The target is 8-oxo-dGTP diphosphatase from Planctomycetota.

Target sequence: MDVPTGTAQSAAAAQPGRRRGVIAIARRGGRFLAIRRGPGVAAGGTICFPGGHIEPGEEEAEAVVRECREEVAAEVAAVACVWRSVSPWGTELAWWTATLVDASRLTPHPVEVSEILWLSAEEMIEHPELLSGNRPFLEAVIAGRLQL

Starting binder sequence: SLEEFIRRKLDELAESNLGEKAAIKFLEDMIFEAPKFPGVKRATLSADGDKAIVNVEFEDGSKLEVEYDKLKPKYIEIILKQMENDPF

Co-folded model of the target and the binder:
């Protein structure tokens, strides 16, 4: 799996200050839980997986649960980190599968999320508004290089 | 070479007058193309002062850092904003 290997030992990275984030991979009936980002946030209007930055002292699994709750009011159980990447802007990302404990009353965060979507991998990768950083994960899933 | 590719793309951006959305796409496209070069594991983009910095890590653990000092201030501000907000 694509695991970030950037280290503070790089001559160029004397104080890199790497930020960390999680991405939640929750499925129902062969479709992923996805969001459309709110118009006033970074990359507003694009579609992506739910996720966000890991808070100080927070484990990856905890961040997955919190972000799903905050963004879409979903209760999930974090299962496993299945992929790692680094965003173009330097955030270290952990991609976690999660099971849906309660998704009966999904509610978009009033500022951060404008729409909640259920999309297959194929529907997401062909979506004209897909957040570009999500594409490599989807390619890996579709190609069978990553089994969920 | 990868460094020649990066410098060529940044020269192209430096001569342009793109809006924020287009500039972000241009920069992301450049960074996503870098791993297609032999032995490249990952690439990231940052800014420090008036310079853009592309950091490349290779599968063998070696690194390449490309500093670029000819971007218009608006592009540097875009990079700094993306670093701070980093939508993923």
């Amino acid at each position: 799996m694509d695991v970030p290997t950037g280290t503070a030992q790089s001559a160029a990275a004397a104080q890199p200050g790497r930020r960390r984030g999680v991405i939640a991979i929750a499925r129902r009936g062969g479709r992923f839980l996805a969001i459309r980002r709110g118009p006033g946030v970074a990359a507003g209007g694009t579609i992506c997986f739910p996720g966000g930055h890991i808070e100080p002292g927070e484990e990856e699994a905890e961040a997955v649960v919190r972000e799903c709750r905050e963004e879409v009011a979903a209760e999930v159980a974090a299962v496993a980190c299945v992929w790692r990447s680094v965003s173009p802007w330097g955030t270290e990302l952990a991609w976690w599968t999660a099971t849906l404990v309660d998704a009966s009353r999904l509610t978009p965060h009033p500022v951060e999320v404008s729409e909640i979507l259920w999309l297959s991998a194929e529907e997401m990768i062909e979506h004209p508004e897909l957040l570009s950083g999500n594409r490599p994960f989807l390619e890996a899933v579709i190609a069978g290089r990553l089994q969920l | 070479s990868l460094e020649e590719f990066i410098r060529r793309k940044l020269d192209e951006l430096a001569e342009s007058n793109l809006g924020e959305k287009a500039a972000i796409k241009f920069l992301e496209d450049m960074i996503f193309e870098a791993p297609k070069f032999p032995g490249v594991k990952r690439a990231t983009l940052s800014a420090d002062g008036d310079k853009a910095i592309v950091n490349v890590e290779f599968e063998d653990g070696s690194k390449l850092e490309v500093e670029y000092d000819k971007l218009k201030p608006k592009y540097i501000e875009i990079i700094l904003k993306q670093m701070e907000n980093d939508p993923f």

Every structure and binding effect described here is computed, and none is measured.

## Mutant 1

We begin with L45I, in the binder's first strand, and predicted affinity is essentially unchanged. Like leucine, isoleucine lies against the target's Trp89 and keeps a backbone-to-backbone hydrogen bond with its Pro88. The starting design remains the parent, the one we mutate next.

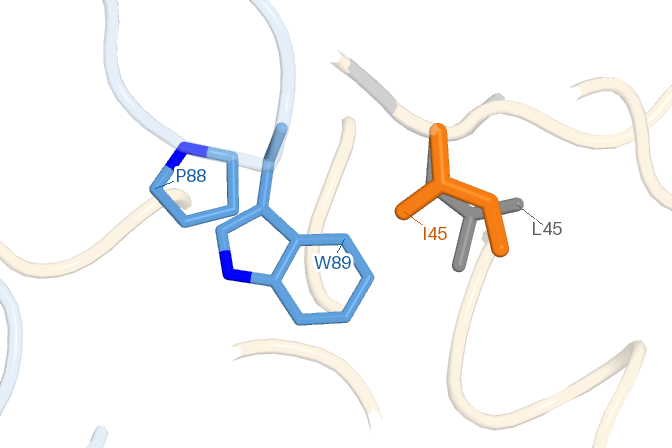
L45I by target Pro88 and Trp89, with the old side chain gray, the new one orange and target residues blue. Dashes in these pictures mark polar contacts in a single prediction; the text goes by what most predictions agree on, which may be fewer bonds.

## Mutant 2

With Q82N, in helix 3, the predicted effect is positive. Both amides rest against the target's Trp89, and the shorter one may fit better. The contacts don't explain the gain, since two hydrogen bonds disappear: binder Glu28 to target Ser132, and binder Asp86 to the backbone of target Thr91. This becomes the parent.

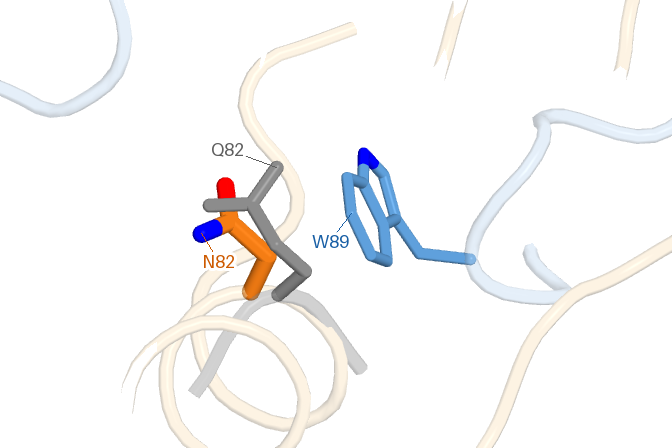
Q82N beside target Trp89.

## Mutant 3

K21L, in helix 2, makes the design much less likely to bind, by the model. The lysine only grazes the target's Gly44. Leucine finds no lasting contact, and the binder sits differently altogether. So faint a contact hardly accounts for the loss. We keep the parent.

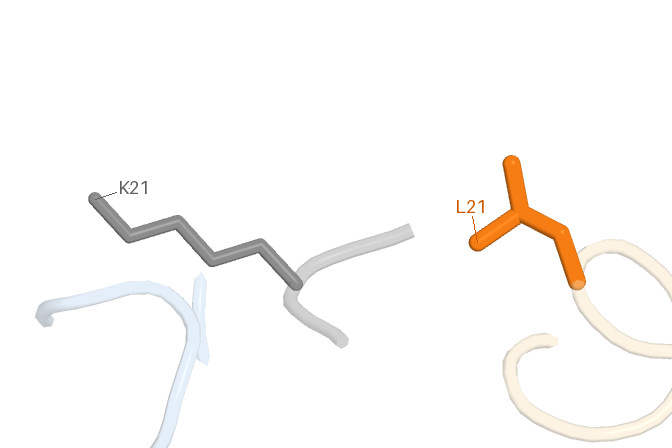
K21L, with the old binder laid onto the new pose and no target residue near enough to draw.

## Mutant 4

Next is N82E, and predicted affinity decreases sharply. Asparagine lies against the target's Trp89, but with glutamate the model cannot place the binder reliably. The similarly sized glutamine was tolerated, so negative charge beside the ring is the likely trouble.

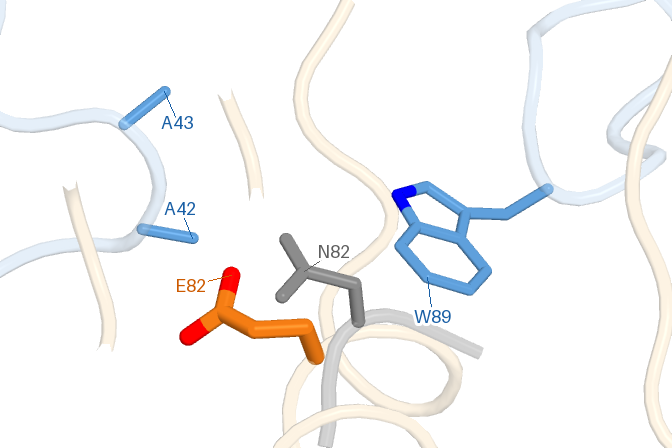
N82E with target Ala42, Ala43 and Trp89.

## Mutant 5

For L45E/D86G, the predicted effect is strongly negative, and no dependable complex emerges. The binder's Leu45, a hydrophobic partner for target Trp89, becomes charged. Its tail loses the Asp86 side chain, where the parent touches Trp89 and hydrogen-bonds to target Ser87 and Thr91. Either mutation could be responsible.

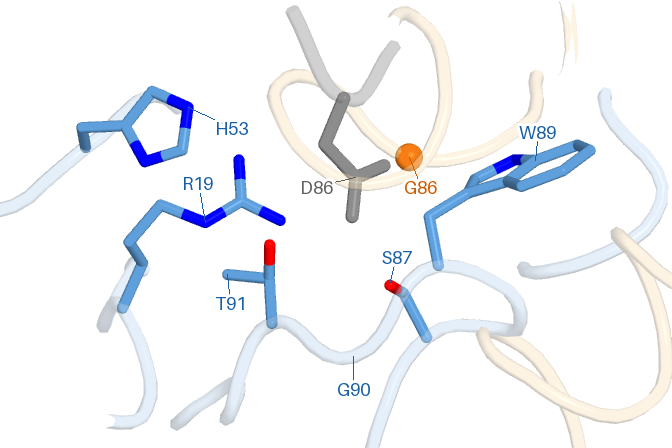
D86G laid onto the parent's pose, with target residues including Ser87, Trp89 and Thr91.

## Mutant 6

L45I returns, now alongside Asn82, and predicted affinity decreases steeply. The binder moves, and position 45 loses its hold on the target's Pro88 and Trp89. Isoleucine branches closer to the backbone than leucine, but that was harmless earlier, so tolerance for it seems to depend on the rest of the binder.

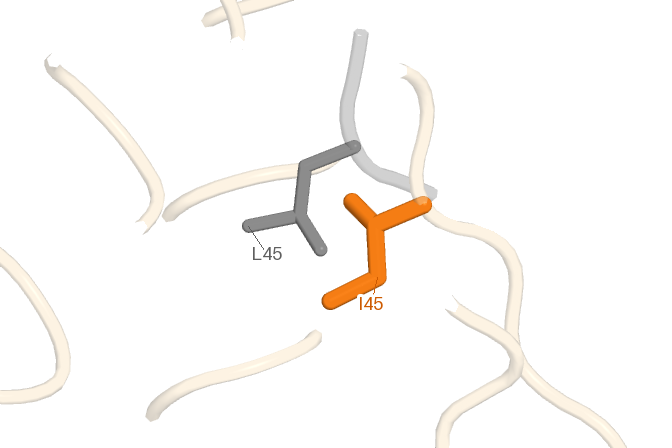
L45I, with the old binder laid onto the new pose and no target residue within drawing range.

## Mutant 7

By the model, E28M in helix 2 leaves the binder far less likely to bind. Glutamate lies along the target's Pro88 and Trp89 and hydrogen-bonds to the tryptophan. Methionine ends up at target Gly40 and Val41, in another binding arrangement. Losing the polar tip probably removes an anchor.

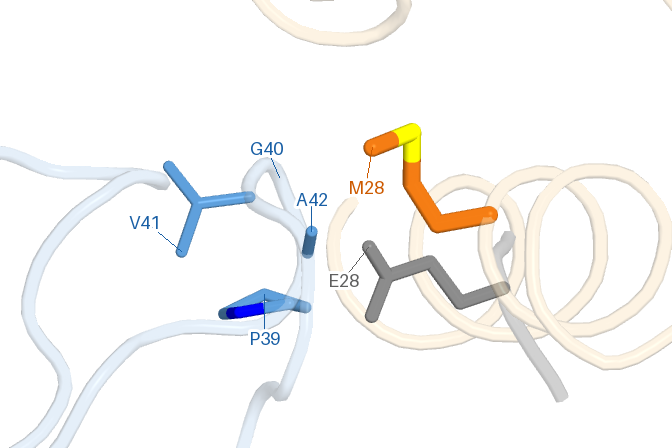
E28M, with the old binder laid onto the new pose, by target Pro39, Gly40, Val41 and Ala42.

## Mutant 8

K25T, also in helix 2, has a roughly neutral predicted effect. Lysine brushes the target's Ser132, whereas threonine has no consistent partner. The binder moves somewhat and its Glu28 regains the hydrogen bond to Ser132, with no net benefit. The parent stays.

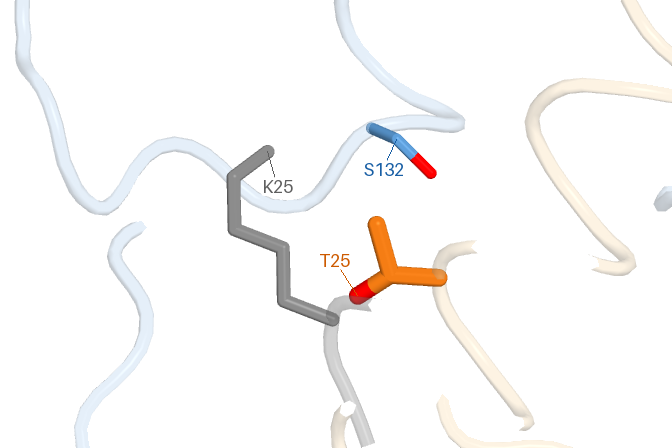
K25T near target Ser132.

## Mutant 9

With T44S, in strand 1, predicted affinity increases. Threonine sits against the target's Pro88 and Gly90, while serine only skims these, Val86 and Ser87. Dropping a methyl group may let the binder settle better: it shifts, its Glu28 hydrogen-bonds to target Ser132, and its Arg42 forms a salt bridge with target Glu92. We carry this forward.

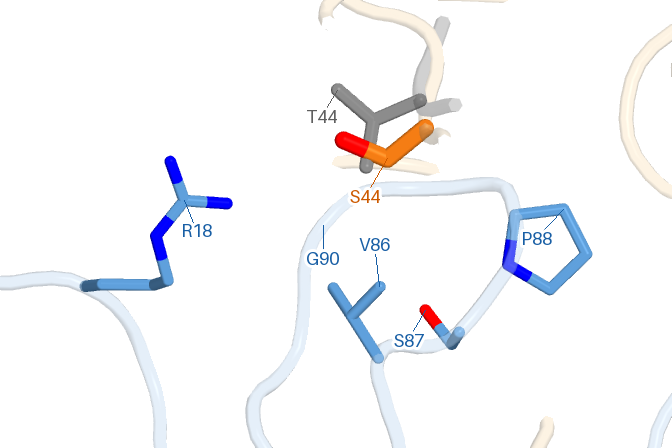
T44S with target Arg18, Val86, Ser87, Pro88 and Gly90.

## Mutant 10

R42G/E84D leaves predicted affinity about where it was. In strand 1, glycine gives up arginine's contact with target Val86 and the salt bridge, and just grazes target Thr7. In helix 3, aspartate keeps glutamate's backbone hydrogen bond to target Arg19. The bridge looks dispensable, unless the mutations offset each other. Neither is kept.

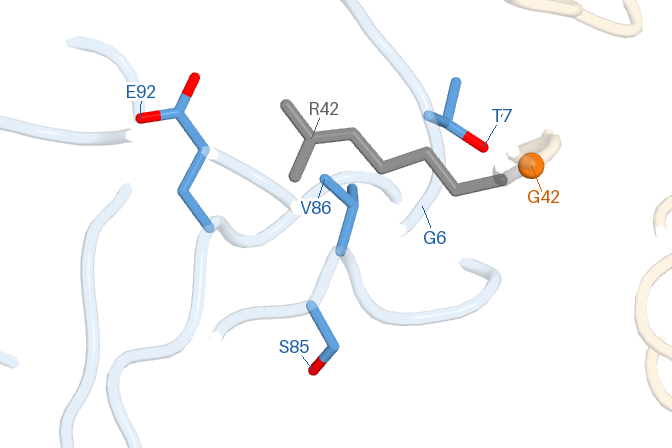
R42G with target residues including Thr7, Val86 and Glu92.

## Mutant 11

The predicted effect of E28Q is negative. Glutamine still lies along the target's Pro88 and Trp89 and hydrogen-bonds to its Ser132, but the hydrogen bond to Trp89 is gone. A carboxylate is a stronger acceptor than an amide, which may be why both glutamine and methionine fall short.

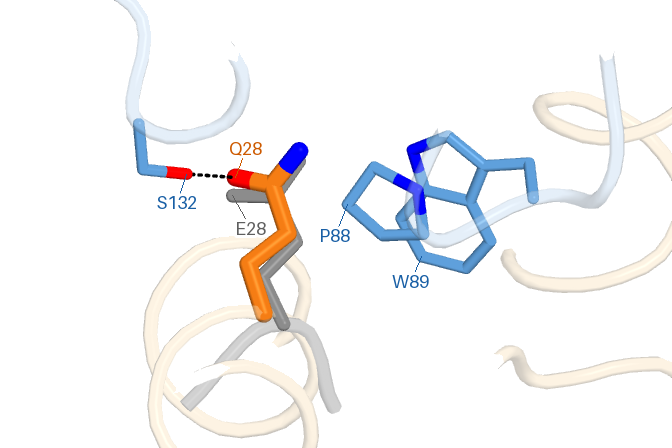
E28Q with target Pro88, Trp89 and Ser132.

## Mutant 12

After I24T, in helix 2, the design is about as likely to bind, by the model. Both residues make only glancing contact with the target's Trp89, so hydrophobicity seems to matter little at this edge. We stay with the parent.

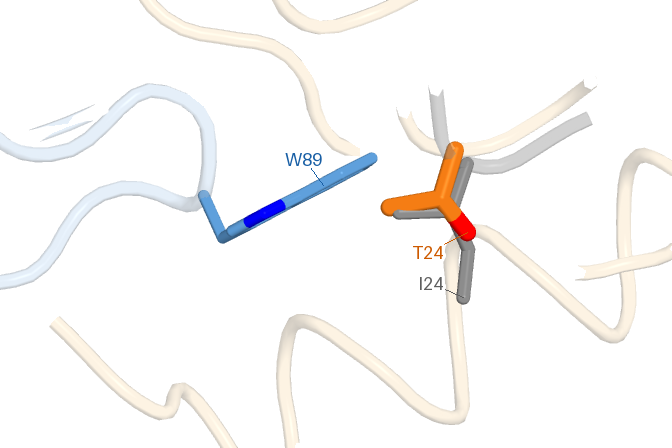
I24T near target Trp89.

## Mutant 13

Predicted affinity decreases greatly with E84L. The backbone hydrogen bond to target Arg19 survives, but the binder slides. Its Glu28, Pro87 and Phe88 lose links to target Ser132, Arg37 and Thr91, respectively, and its Arg42 nears the like-charged target Arg18. An acid may help near Arg19, which fits aspartate being tolerated in mutant 10.

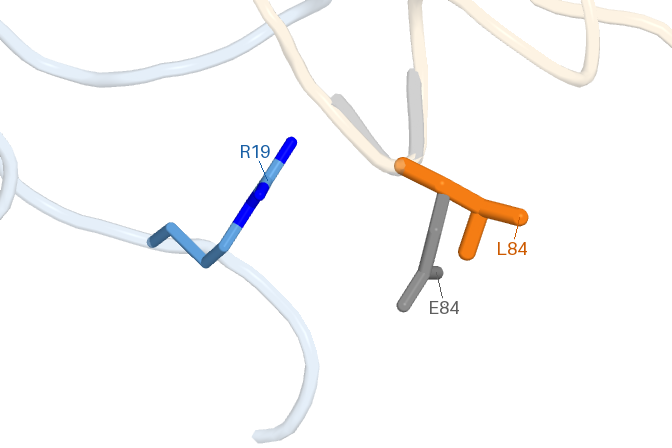
E84L beside target Arg19.

## Mutant 14

F32L/F88L makes the design more likely to bind, by the model. In helix 2, Leu32 keeps phenylalanine's contacts with target Pro88, Ser132, Gly133 and Pro136. At the tail's end, Leu88 keeps target Gly52, His53, Thr91 and Leu93 but releases Gly21 and Ile23.

The binder's Glu28 also nestles against target Ser132, and its Pro87 reaches target Leu131. Smaller hydrophobic groups may allow closer seating, though we cannot credit either mutation alone. This is our new parent.

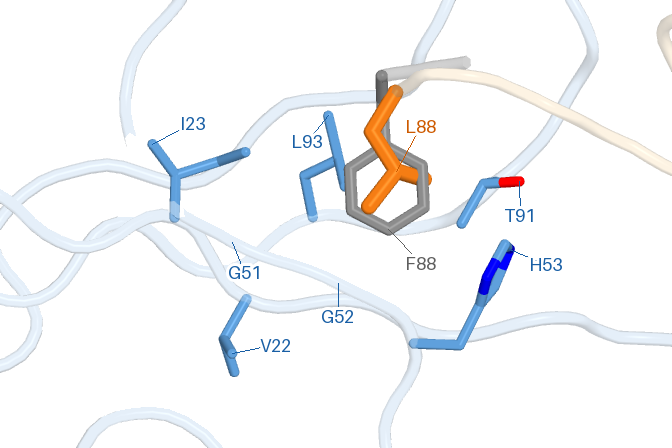
F88L among target residues including Ile23, Gly52, His53, Thr91 and Leu93.

## Mutant 15

D86W has a large negative predicted effect. The model no longer settles on a placement for the binder. Aspartate hydrogen-bonds to the target's Ser87 and Thr91 beside Trp89, and a bulky indole probably can neither fit there nor replace those bonds.

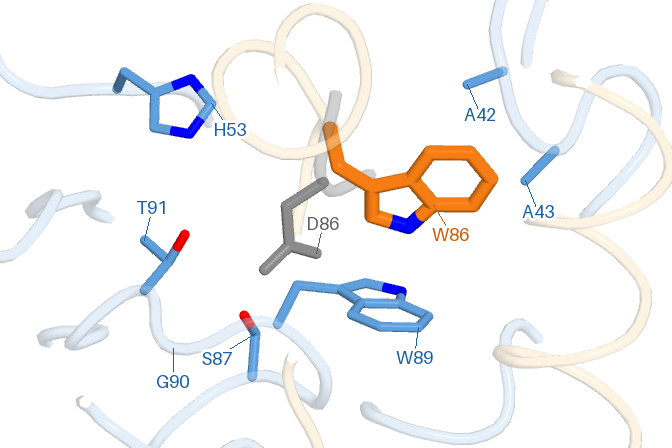
D86W with target residues including Ser87, Trp89 and Thr91.

## Mutant 16

With D86E, binding is much less likely, by the model. Glutamate keeps aspartate's contacts with target Ser87, Thr91 and Trp89, but the cost appears elsewhere. The binder's Pro87 loses its backbone hydrogen bond to target Arg37, and its Arg42 leaves target Glu92 and nears Arg18. Binder Asp29 replaces Glu28 in bonding to target Ser132. One extra methylene seems enough to disturb the fit.

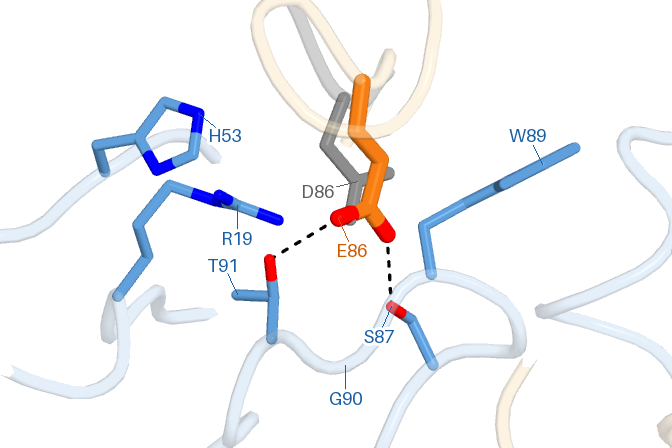
D86E with target residues including Ser87, Trp89 and Thr91.

## Mutant 17

Next door, P87F decreases predicted affinity sharply. Proline touches target Ala42, Ala43 and Leu131, with its backbone bonded to Arg37. Phenylalanine instead reaches target Ile23, Gly51, Gly52 and Leu93, apparently crowding out the binder's Leu88, which loses Thr91 and Leu93. The binder shifts, and the Arg42 salt bridge breaks.

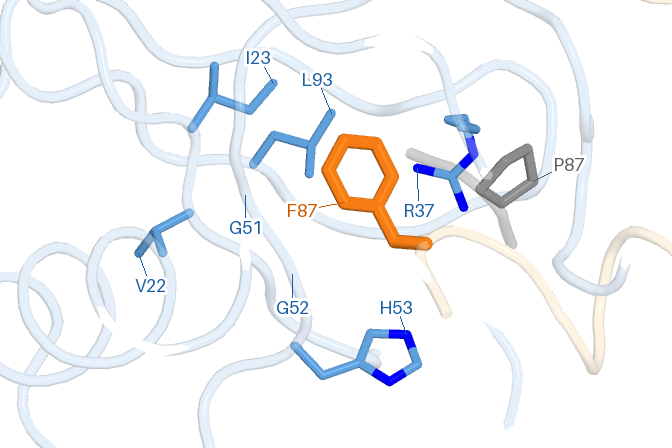
P87F with target residues including Ile23, Arg37, Gly51, Gly52 and Leu93.

## Mutant 18

For N82F, the predicted effect is negative. The ring keeps asparagine's contact with target Trp89 and adds Ala42 and Ala43. Yet the binder's Arg42 again trades its salt bridge for proximity to target Arg18, and its Asp29 takes target Ser132 from Glu28. Added bulk here may strain the wider interface.

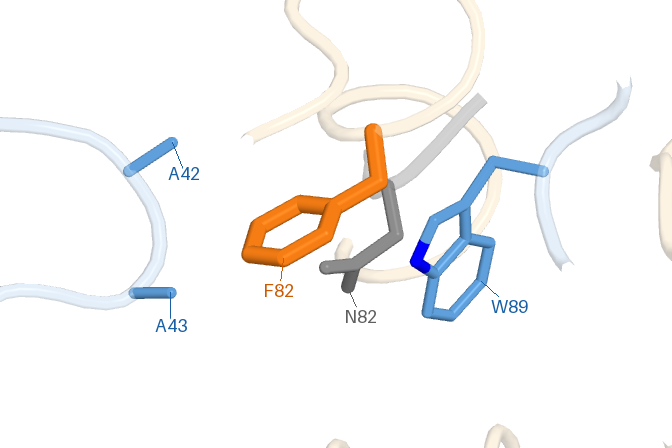
N82F with target Ala42, Ala43 and Trp89.

## Mutant 19

I31L, in helix 2, decreases predicted affinity. Leucine touches the target's Pro88 as isoleucine does, but the binder's Leu32 loses that proline and the Arg42 salt bridge goes. Isoleucine's shape may position its neighbour better. The parent stands.

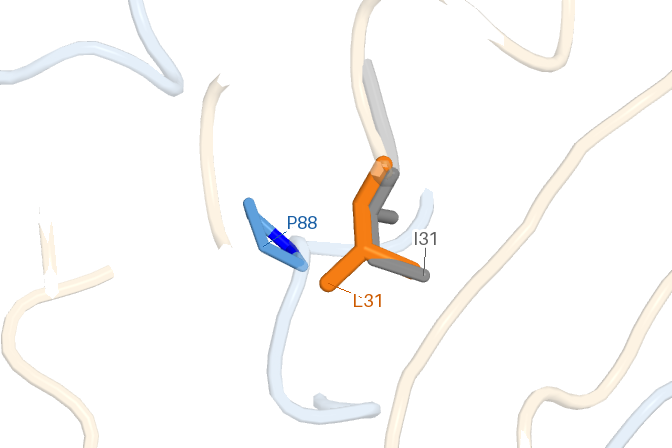
I31L against target Pro88.

## What the target wants

The best design is mutant 14, carrying F32L/T44S/Q82N/F88L. By the model, it is far more likely to bind than the starting design, and its interface is predicted with confidence.

Its sequence: SLEEFIRRKLDELAESNLGEKAAIKFLEDMILEAPKFPGVKRASLSADGDKAIVNVEFEDGSKLEVEYDKLKPKYIEIILKNMENDPL

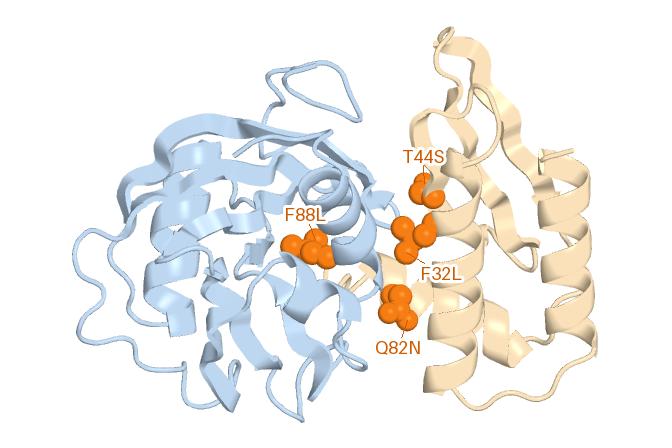
The whole final complex, with the target pale blue, the binder pale orange and the side chains that differ from the start as orange spheres.

The predictions favor a binder that surrounds the target's Pro88 and Trp89. Hydrophobic Leu27, Ile31, Leu32, Leu45 and Ile79 supply the cover, with Leu45 also bonding through its backbone. They favor glutamate at binder position 28, hydrogen-bonded to target Trp89 and Ser132, and small, neutral polar residues at 44 and 82.

Toward the binder's tail, they favor an acid at 84 near target Arg19, aspartate at 86 for target Ser87 and Thr91, and proline at 87. Leucine at 88, tested only together with Leu32, fits against target Gly52, His53, Thr91 and Leu93.

The predictions argue against enlarging binder positions 82, 86 or 87, putting an acid at 82, removing the charge at 21, 28 or 84, and swapping leucine and isoleucine at 31 or 45. Even a mutation that keeps its own contacts can loosen others across the interface.